The site to be covered on dihydrofolate reductase poses a mixed chemical problem: its strands expose hydrophobic side chains, while the surrounding loops and helix are rich in carboxylates. A binder has to bury the former without stripping the latter of water and leaving them unpaired. All structures and binding outcomes here come from computation, and none from measurement.

The target sequence is: MRSLTSIVAVNRDGVIGRQNGLPWRLRSDMKFFREQTLDNVVIMGRKTFDSFGRGALPRRYNIVISSHFGLFPEGSDCQTATGVEDALFRATLAPRIYKESFVIGGATIYEQFAPFVDRYLITLVEKDVPDGDTFFNQEPLGDPDAWEIRPLISCPASEADEADFTTFEVLARNPELFRERRELAIERARIAASEGRAARTRSRGPKAAGGDASPTLF

The starting 63-residue minibinder is: MSSDRDYAFPKFIAKQAKRLGGLSPDEIYRRFSAFLSQGMSPREALEALLREVRRLRRRRRRR

A model of the two together, with the target as the first chain:
Amino acid sequence: MRSLTSIVAVNRDGVIGRQNGLPWRLRSDMKFFREQTLDNVVIMGRKTFDSFGRGALPRRYNIVISSHFGLFPEGSDCQTATGVEDALFRATLAPRIYKESFVIGGATIYEQFAPFVDRYLITLVEKDVPDGDTFFNQEPLGDPDAWEIRPLISCPASEADEADFTTFEVLARNPELFRERRELAIERARIAASEGRAARTRSRGPKAAGGDASPTLF
Amino acid sequence: MSSDRDYAFPKFIAKQAKRLGGLSPDEIYRRFSAFLSQGMSPREALEALLREVRRLRRRRRRR
């Protein structure tokens, strides 16, 4: 995995959400999101997946972190992962047409992937959201010796965009550190997946090894 | 504790500006606002602010 990007829209107070939805309507930022993620891997939590309301994002390889397995047909462009490391491993199994991987939320997912992400695409939205209930942790990006900030574009408010916004690219100055972390996490997940398959095929008696991993846990 | 010092900017930009240039949140806001008043777009103003912060870092390191 050459890089991992988190893509997020956030206001100056760190708000990214309100009541399981976006607290703004920004069609130009949605277009940017689509342009960046189209024909790539997208990694998300179950709440973010459910918020789309129509299943997986079209023309992307969707990975949803959930304890409920079997959400998607085998061989589809949608996969369920049990956690962060499993999601990273499954991203390496995507067909080669999917070149890059994007973490698309929510808040818990952004936080869990932070040790592995070497690139951020951040849209700063100039809208106050006093009843915002979901936040993006900005603290690590404040270290200029670790992160370089590059402003990309600004869009003024219009009928398509409720507020002014500016998009930034934030790059790790040492991306190799994050690549090494991802490689170790992927190897751990590969081993765990291999051991799980071996245990299921050697099952004896009343299916204790396979049957106890119920999809209703978590 | 940190919310009162993040005036016009997300915390990560303000924190970088402080670490590189020694700027307080009020100073960051004043410089950004001055660039906007000159007719800069928000992107241009942020680029200008980051250039100034890097220049201030060089001056601080040379003292």

Each round modifies the reference, meaning the best design so far. Substitutions are always in the binder.

## Round 1: Lys15, Gln16, Arg19

Changing lysine 15 to arginine, glutamine 16 to methionine and arginine 19 to asparagine weakens predicted binding. In the reference, Lys15 and Arg19 on helix 1 form salt bridges with target Glu139 and Asp143, while Gln16 hydrogen-bonds to the backbone of target Leu141 and Trp147. The variant cannot be placed reliably. Lost polar pairing is plausible, but no single substitution can be blamed.

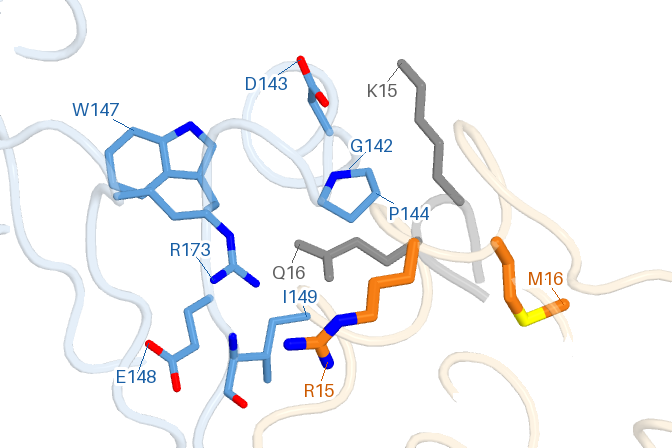
Glutamine 16 to methionine and lysine 15 to arginine, overlaid on the reference pose, with old side chains gray, new ones orange and target residues, including Gly142 and Trp147, blue. In every panel, a dashed line is a polar contact in that particular model; the text goes by what most predictions agree on, which may be fewer bonds.

## Round 2: Phe12

If you change phenylalanine 12 to tyrosine, predicted binding goes down. Phe12, on helix 1, nestles among target Ile122, Gln138, Leu141 and Ile149. The variant's placement is uncertain, but this largely hydrophobic pocket may accommodate a hydroxyl poorly.

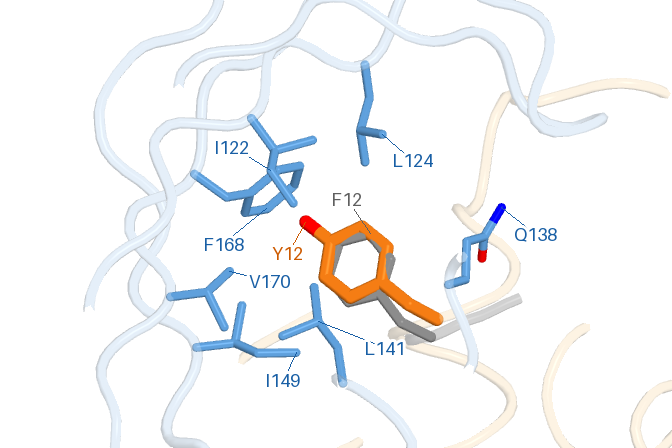
Phenylalanine 12 to tyrosine, among target Ile122, Leu141 and Ile149.

## Round 3: Pro10

With proline 10 changed to glutamate, the binder is expected to bind worse. This loop proline rests against target Leu124, and the variant finds no convincing position. A flexible carboxylate is probably a poor replacement for that nonpolar ring.

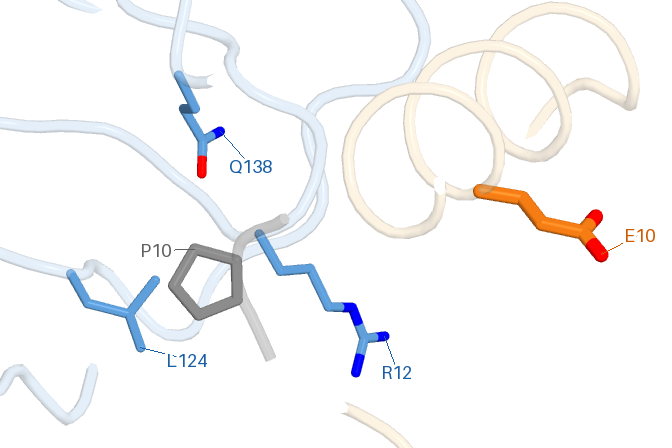
Proline 10 to glutamate, overlaid on the reference pose near target Leu124.

## Round 4: Tyr29

The tyrosine 29 to arginine variant is about level with the reference in predicted binding. Neither side chain on helix 2 engages the target consistently. Elsewhere, binder Arg19 loses its salt bridge to target Asp143 without evident net cost. The starting design remains the reference.

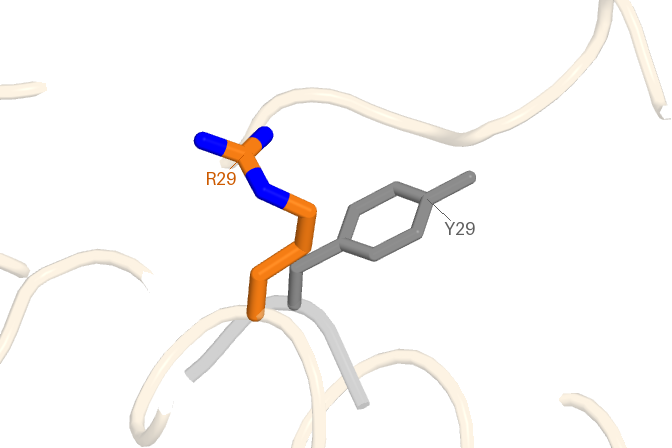
Tyrosine 29 to arginine, with no target residue close enough to draw.

## Round 5: Pro42

Introducing the substitution proline 42 to lysine improves predicted binding. The proline on helix 3 only grazes target Ser154 and Thr166, whereas lysine forms salt bridges with target Glu126 and Asp164. That pairing apparently outweighs losing the binder's Arg19 salt bridge and the backbone hydrogen bonds from its Phe12 and Arg43. Lys42 is carried forward.

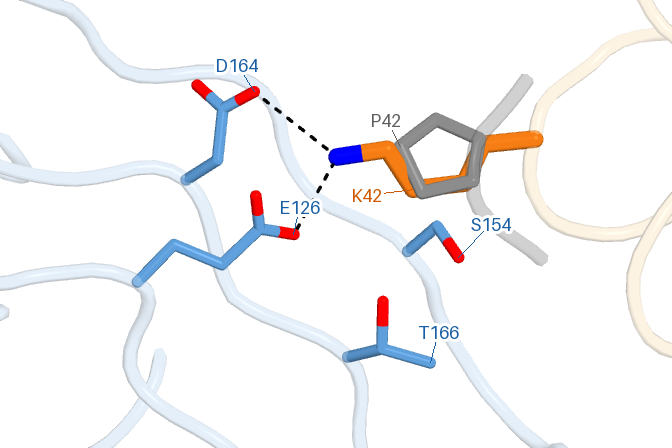
Proline 42 to lysine, beside target Glu126 and Asp164.

## Round 6: Phe12, Leu20, Leu46

Changing phenylalanine 12 to tryptophan, leucine 20 to arginine and leucine 46 to phenylalanine greatly weakens predicted binding. In the reference, Phe12 occupies its pocket, Leu20 on helix 1 meets target Pro144, and Leu46 on helix 3 covers target Thr166 and Phe168. All the replacements are larger, but without a dependable complex the cause stays open.

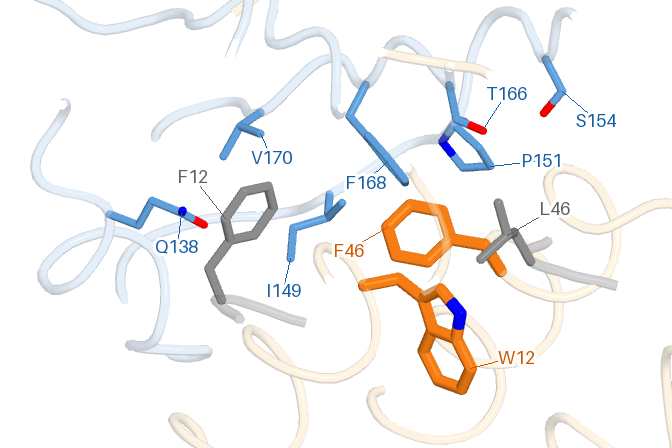
Phenylalanine 12 to tryptophan and leucine 46 to phenylalanine, overlaid on the reference pose near target Ile149 and Phe168.

## Round 7: Gln16

If you change glutamine 16 to tyrosine, predicted binding drops sharply. No reliable arrangement emerges. Removing the amide that bonds to the backbone of target Leu141 and Trp147 presumably goes uncompensated in this background.

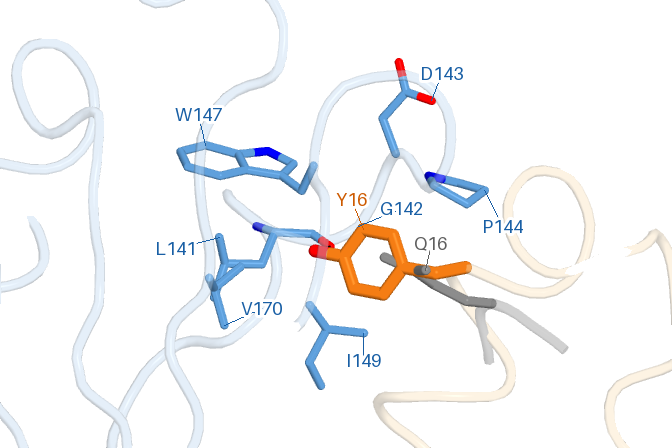
Glutamine 16 to tyrosine, near target Leu141, Pro144 and Trp147.

## Round 8: Phe12, Gln16, Leu20, Leu46

Given phenylalanine 12 to tryptophan, glutamine 16 to tyrosine, leucine 20 to arginine and leucine 46 to phenylalanine together, the binder is expected to bind better. Trp12 keeps the pocket contacts and also reaches target Phe168, while Phe46 adds target Pro151. Tyr16 trades the glutamine's hydrogen bonds for one with target Arg173. Arg20 still rests on target Pro144, although it brings like charge near that same arginine.

These are exactly the substitutions of rounds 6 and 7, so two strongly unfavorable changes combine into a favorable one. Perhaps the larger side chains fit only when the whole face settles together. All four enter the reference.

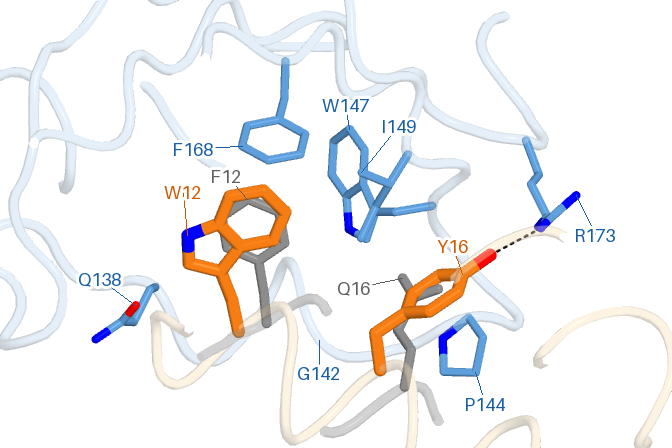
Glutamine 16 to tyrosine and phenylalanine 12 to tryptophan, near target Ile149, Phe168 and Arg173.

## Round 9: Ala8, Ser41, Arg43

The variant with alanine 8 to leucine, serine 41 to threonine and arginine 43 to lysine is predicted to bind far more weakly than the reference. In the loops, Leu8 gains contact with target Arg12, and Thr41, like serine, only brushes target Ser154. Lys43 on helix 3 still lies along target Pro151 to Ser154 but loses the backbone hydrogen bond to Ser154. That may contribute, though the contacts hardly explain so large a drop.

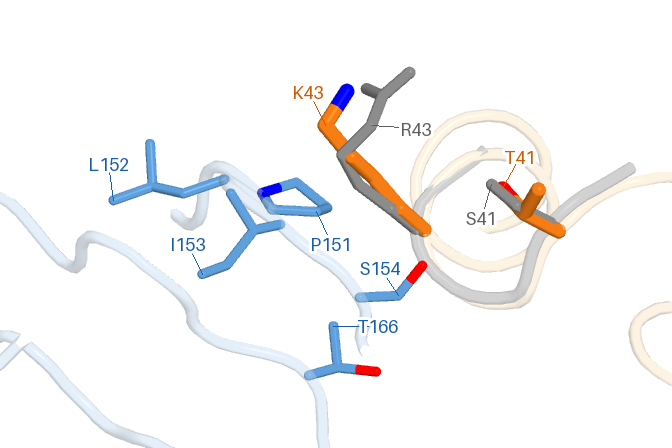
Arginine 43 to lysine and serine 41 to threonine, beside target Pro151 through Ser154.

## Round 10: Glu47

Introducing glutamate 47 to glutamine severely impairs predicted binding. Glu47 on helix 3 touches target Pro151, and the variant has no trustworthy placement. That contact does not explain why removing the charge matters.

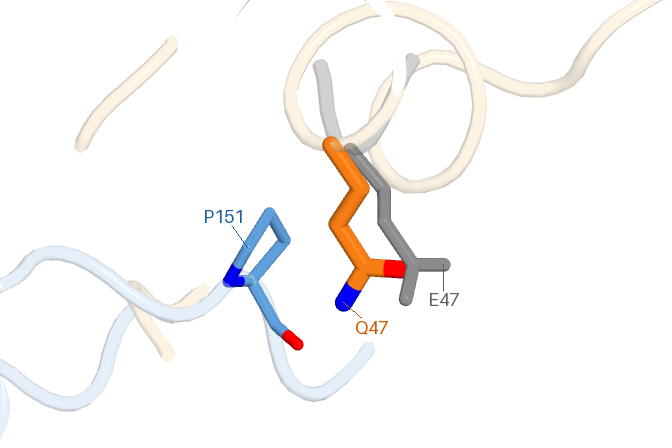
Glutamate 47 to glutamine, overlaid on the reference pose near target Pro151.

## Round 11: Arg43

Changing arginine 43 to lysine alone greatly weakens predicted binding. Arg43 runs along target Pro151 to Ser154, whereas the variant cannot be positioned with confidence. Keeping the positive charge is evidently insufficient in this reference.

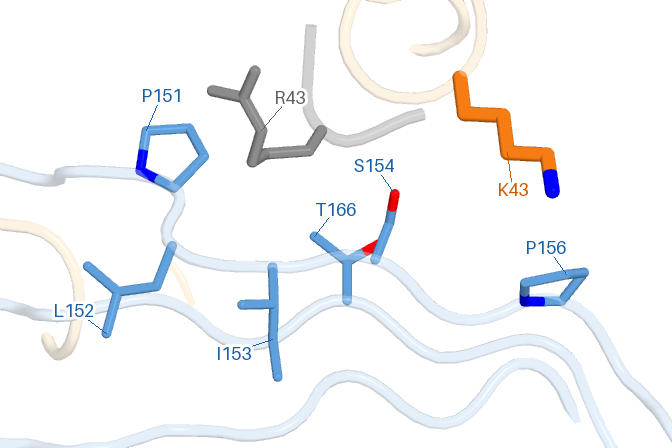
Arginine 43 to lysine, overlaid on the reference pose along target Pro151 through Ser154.

## Round 12: Arg5

If you change arginine 5 to leucine, predicted binding falls steeply. This loop arginine only skims target Arg12, yet the variant's placement becomes uncertain. The contacts offer no explanation.

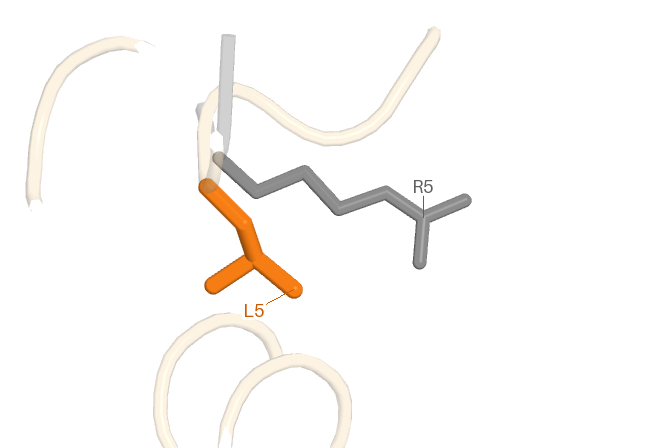
Arginine 5 to leucine, with no target residue near enough to show.

## Round 13: Lys11

With lysine 11 changed to isoleucine, the binder is expected to bind far worse. Lys11 on helix 1 has no persistent target partner, and the variant gives no dependable complex. An effect on the binder's own conformation is possible, but speculative.

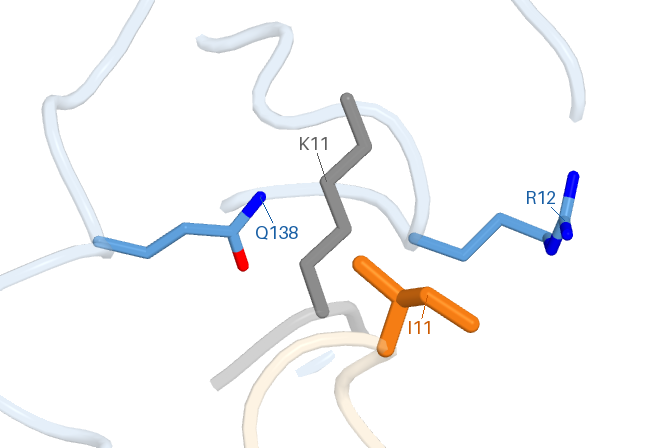
Lysine 11 to isoleucine, overlaid on the reference pose near target Arg12 and Gln138.

## Round 14: Ala8, Pro10, Lys11, Arg19

The variant with alanine 8 to threonine, proline 10 to aspartate, lysine 11 to tyrosine and arginine 19 to leucine is computed to be a much weaker binder. It replaces the side chains meeting target Leu124 and Pro144 at positions 10 and 19, and its arrangement is unresolved. The acid at position 10 recalls round 3, but its effect is not isolated here.

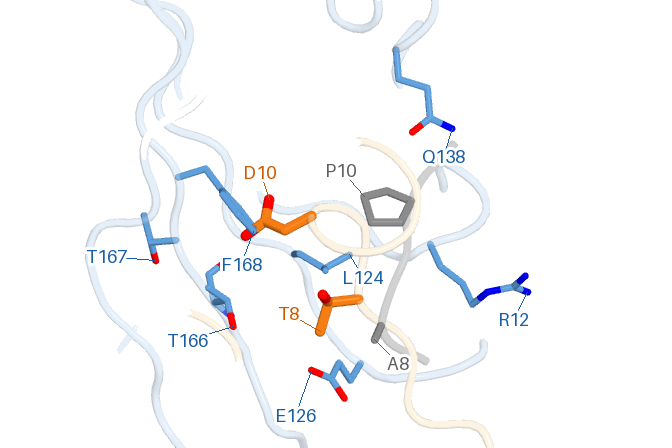
Alanine 8 to threonine and proline 10 to aspartate, overlaid on the reference pose near target Leu124 and Glu126.

## Round 15: Phe9, Arg19, Gln38

Introducing phenylalanine 9 to isoleucine, arginine 19 to lysine and glutamine 38 to alanine improves predicted binding. Lys19 keeps the contact with target Pro144 and restores a salt bridge to target Asp143. Loop position 9 loses a glancing contact with target Arg12, and position 38 on helix 2 has no steady partner either way. The salt bridge is the most visible explanation, though the substitutions are not tested separately. All three are carried forward.

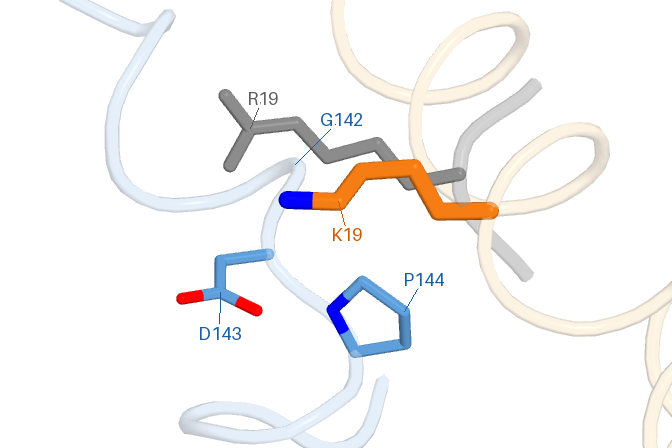
Arginine 19 to lysine, beside target Asp143 and Pro144.

## Round 16: Ala8, Tyr29, Arg43

Changing alanine 8 to leucine, tyrosine 29 to arginine and arginine 43 to lysine leaves predicted binding about unchanged. Leu8 and Arg29 make no lasting target contact. Lys43 now preserves both the packing and the backbone hydrogen bond to target Ser154, suggesting that its cost depends on the surrounding sequence. The reference stands.

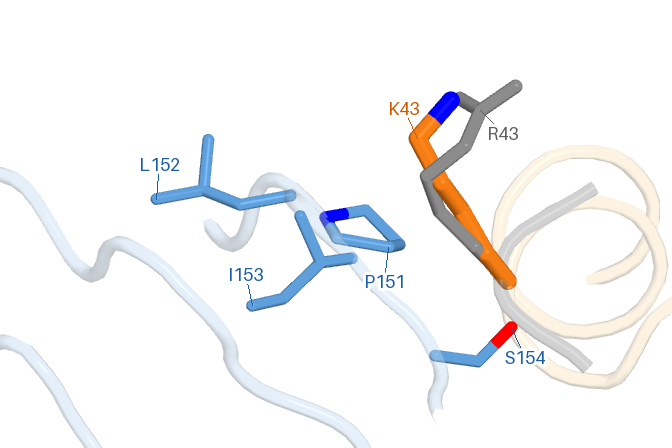
Arginine 43 to lysine, alongside target Pro151 through Ser154.

## What the target asks of a binder

The best design is that of round 15, predicted to bind far better than the start and modelled with a confident interface: MSSDRDYAIPKWIAKYAKKRGGLSPDEIYRRFSAFLSAGMSKREAFEALLREVRRLRRRRRRR

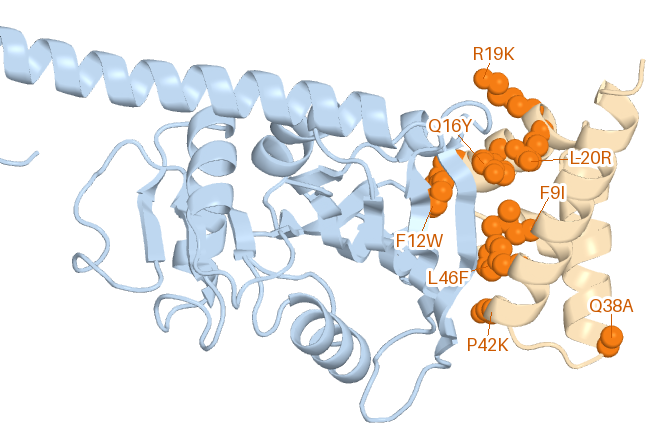
The final complex, with the target pale blue, the binder pale orange and side chains that differ from the start as orange spheres.

The predictions favor an aromatic center: binder Trp12 in the pocket around target Ile122, Leu141 and Ile149, Tyr16 against target Pro144 and Arg173, and Phe46 over target Pro151 and Phe168. These are favored as a set with Arg20. Binder Pro10, Ile13 and Leu50 extend the nonpolar cover, and Arg43 follows the target strand to Ser154.

Around that center, the predictions favor positive side chains facing the target's acids: Lys42 at Glu126 and Asp164, the one gain traced to a single substitution, along with Lys15 at Glu139, Lys19 at Asp143 and Arg57 at Asp145.

They disfavor an acid at binder position 10, tyrosine alone at 12 or 16, and the rest of the set without Tyr16. Lysine at 43 is tolerated in only one background tried. Binder Arg5, Lys11 and Glu47 are best retained, since the replacements tried carry large predicted costs even though these residues make little direct contact.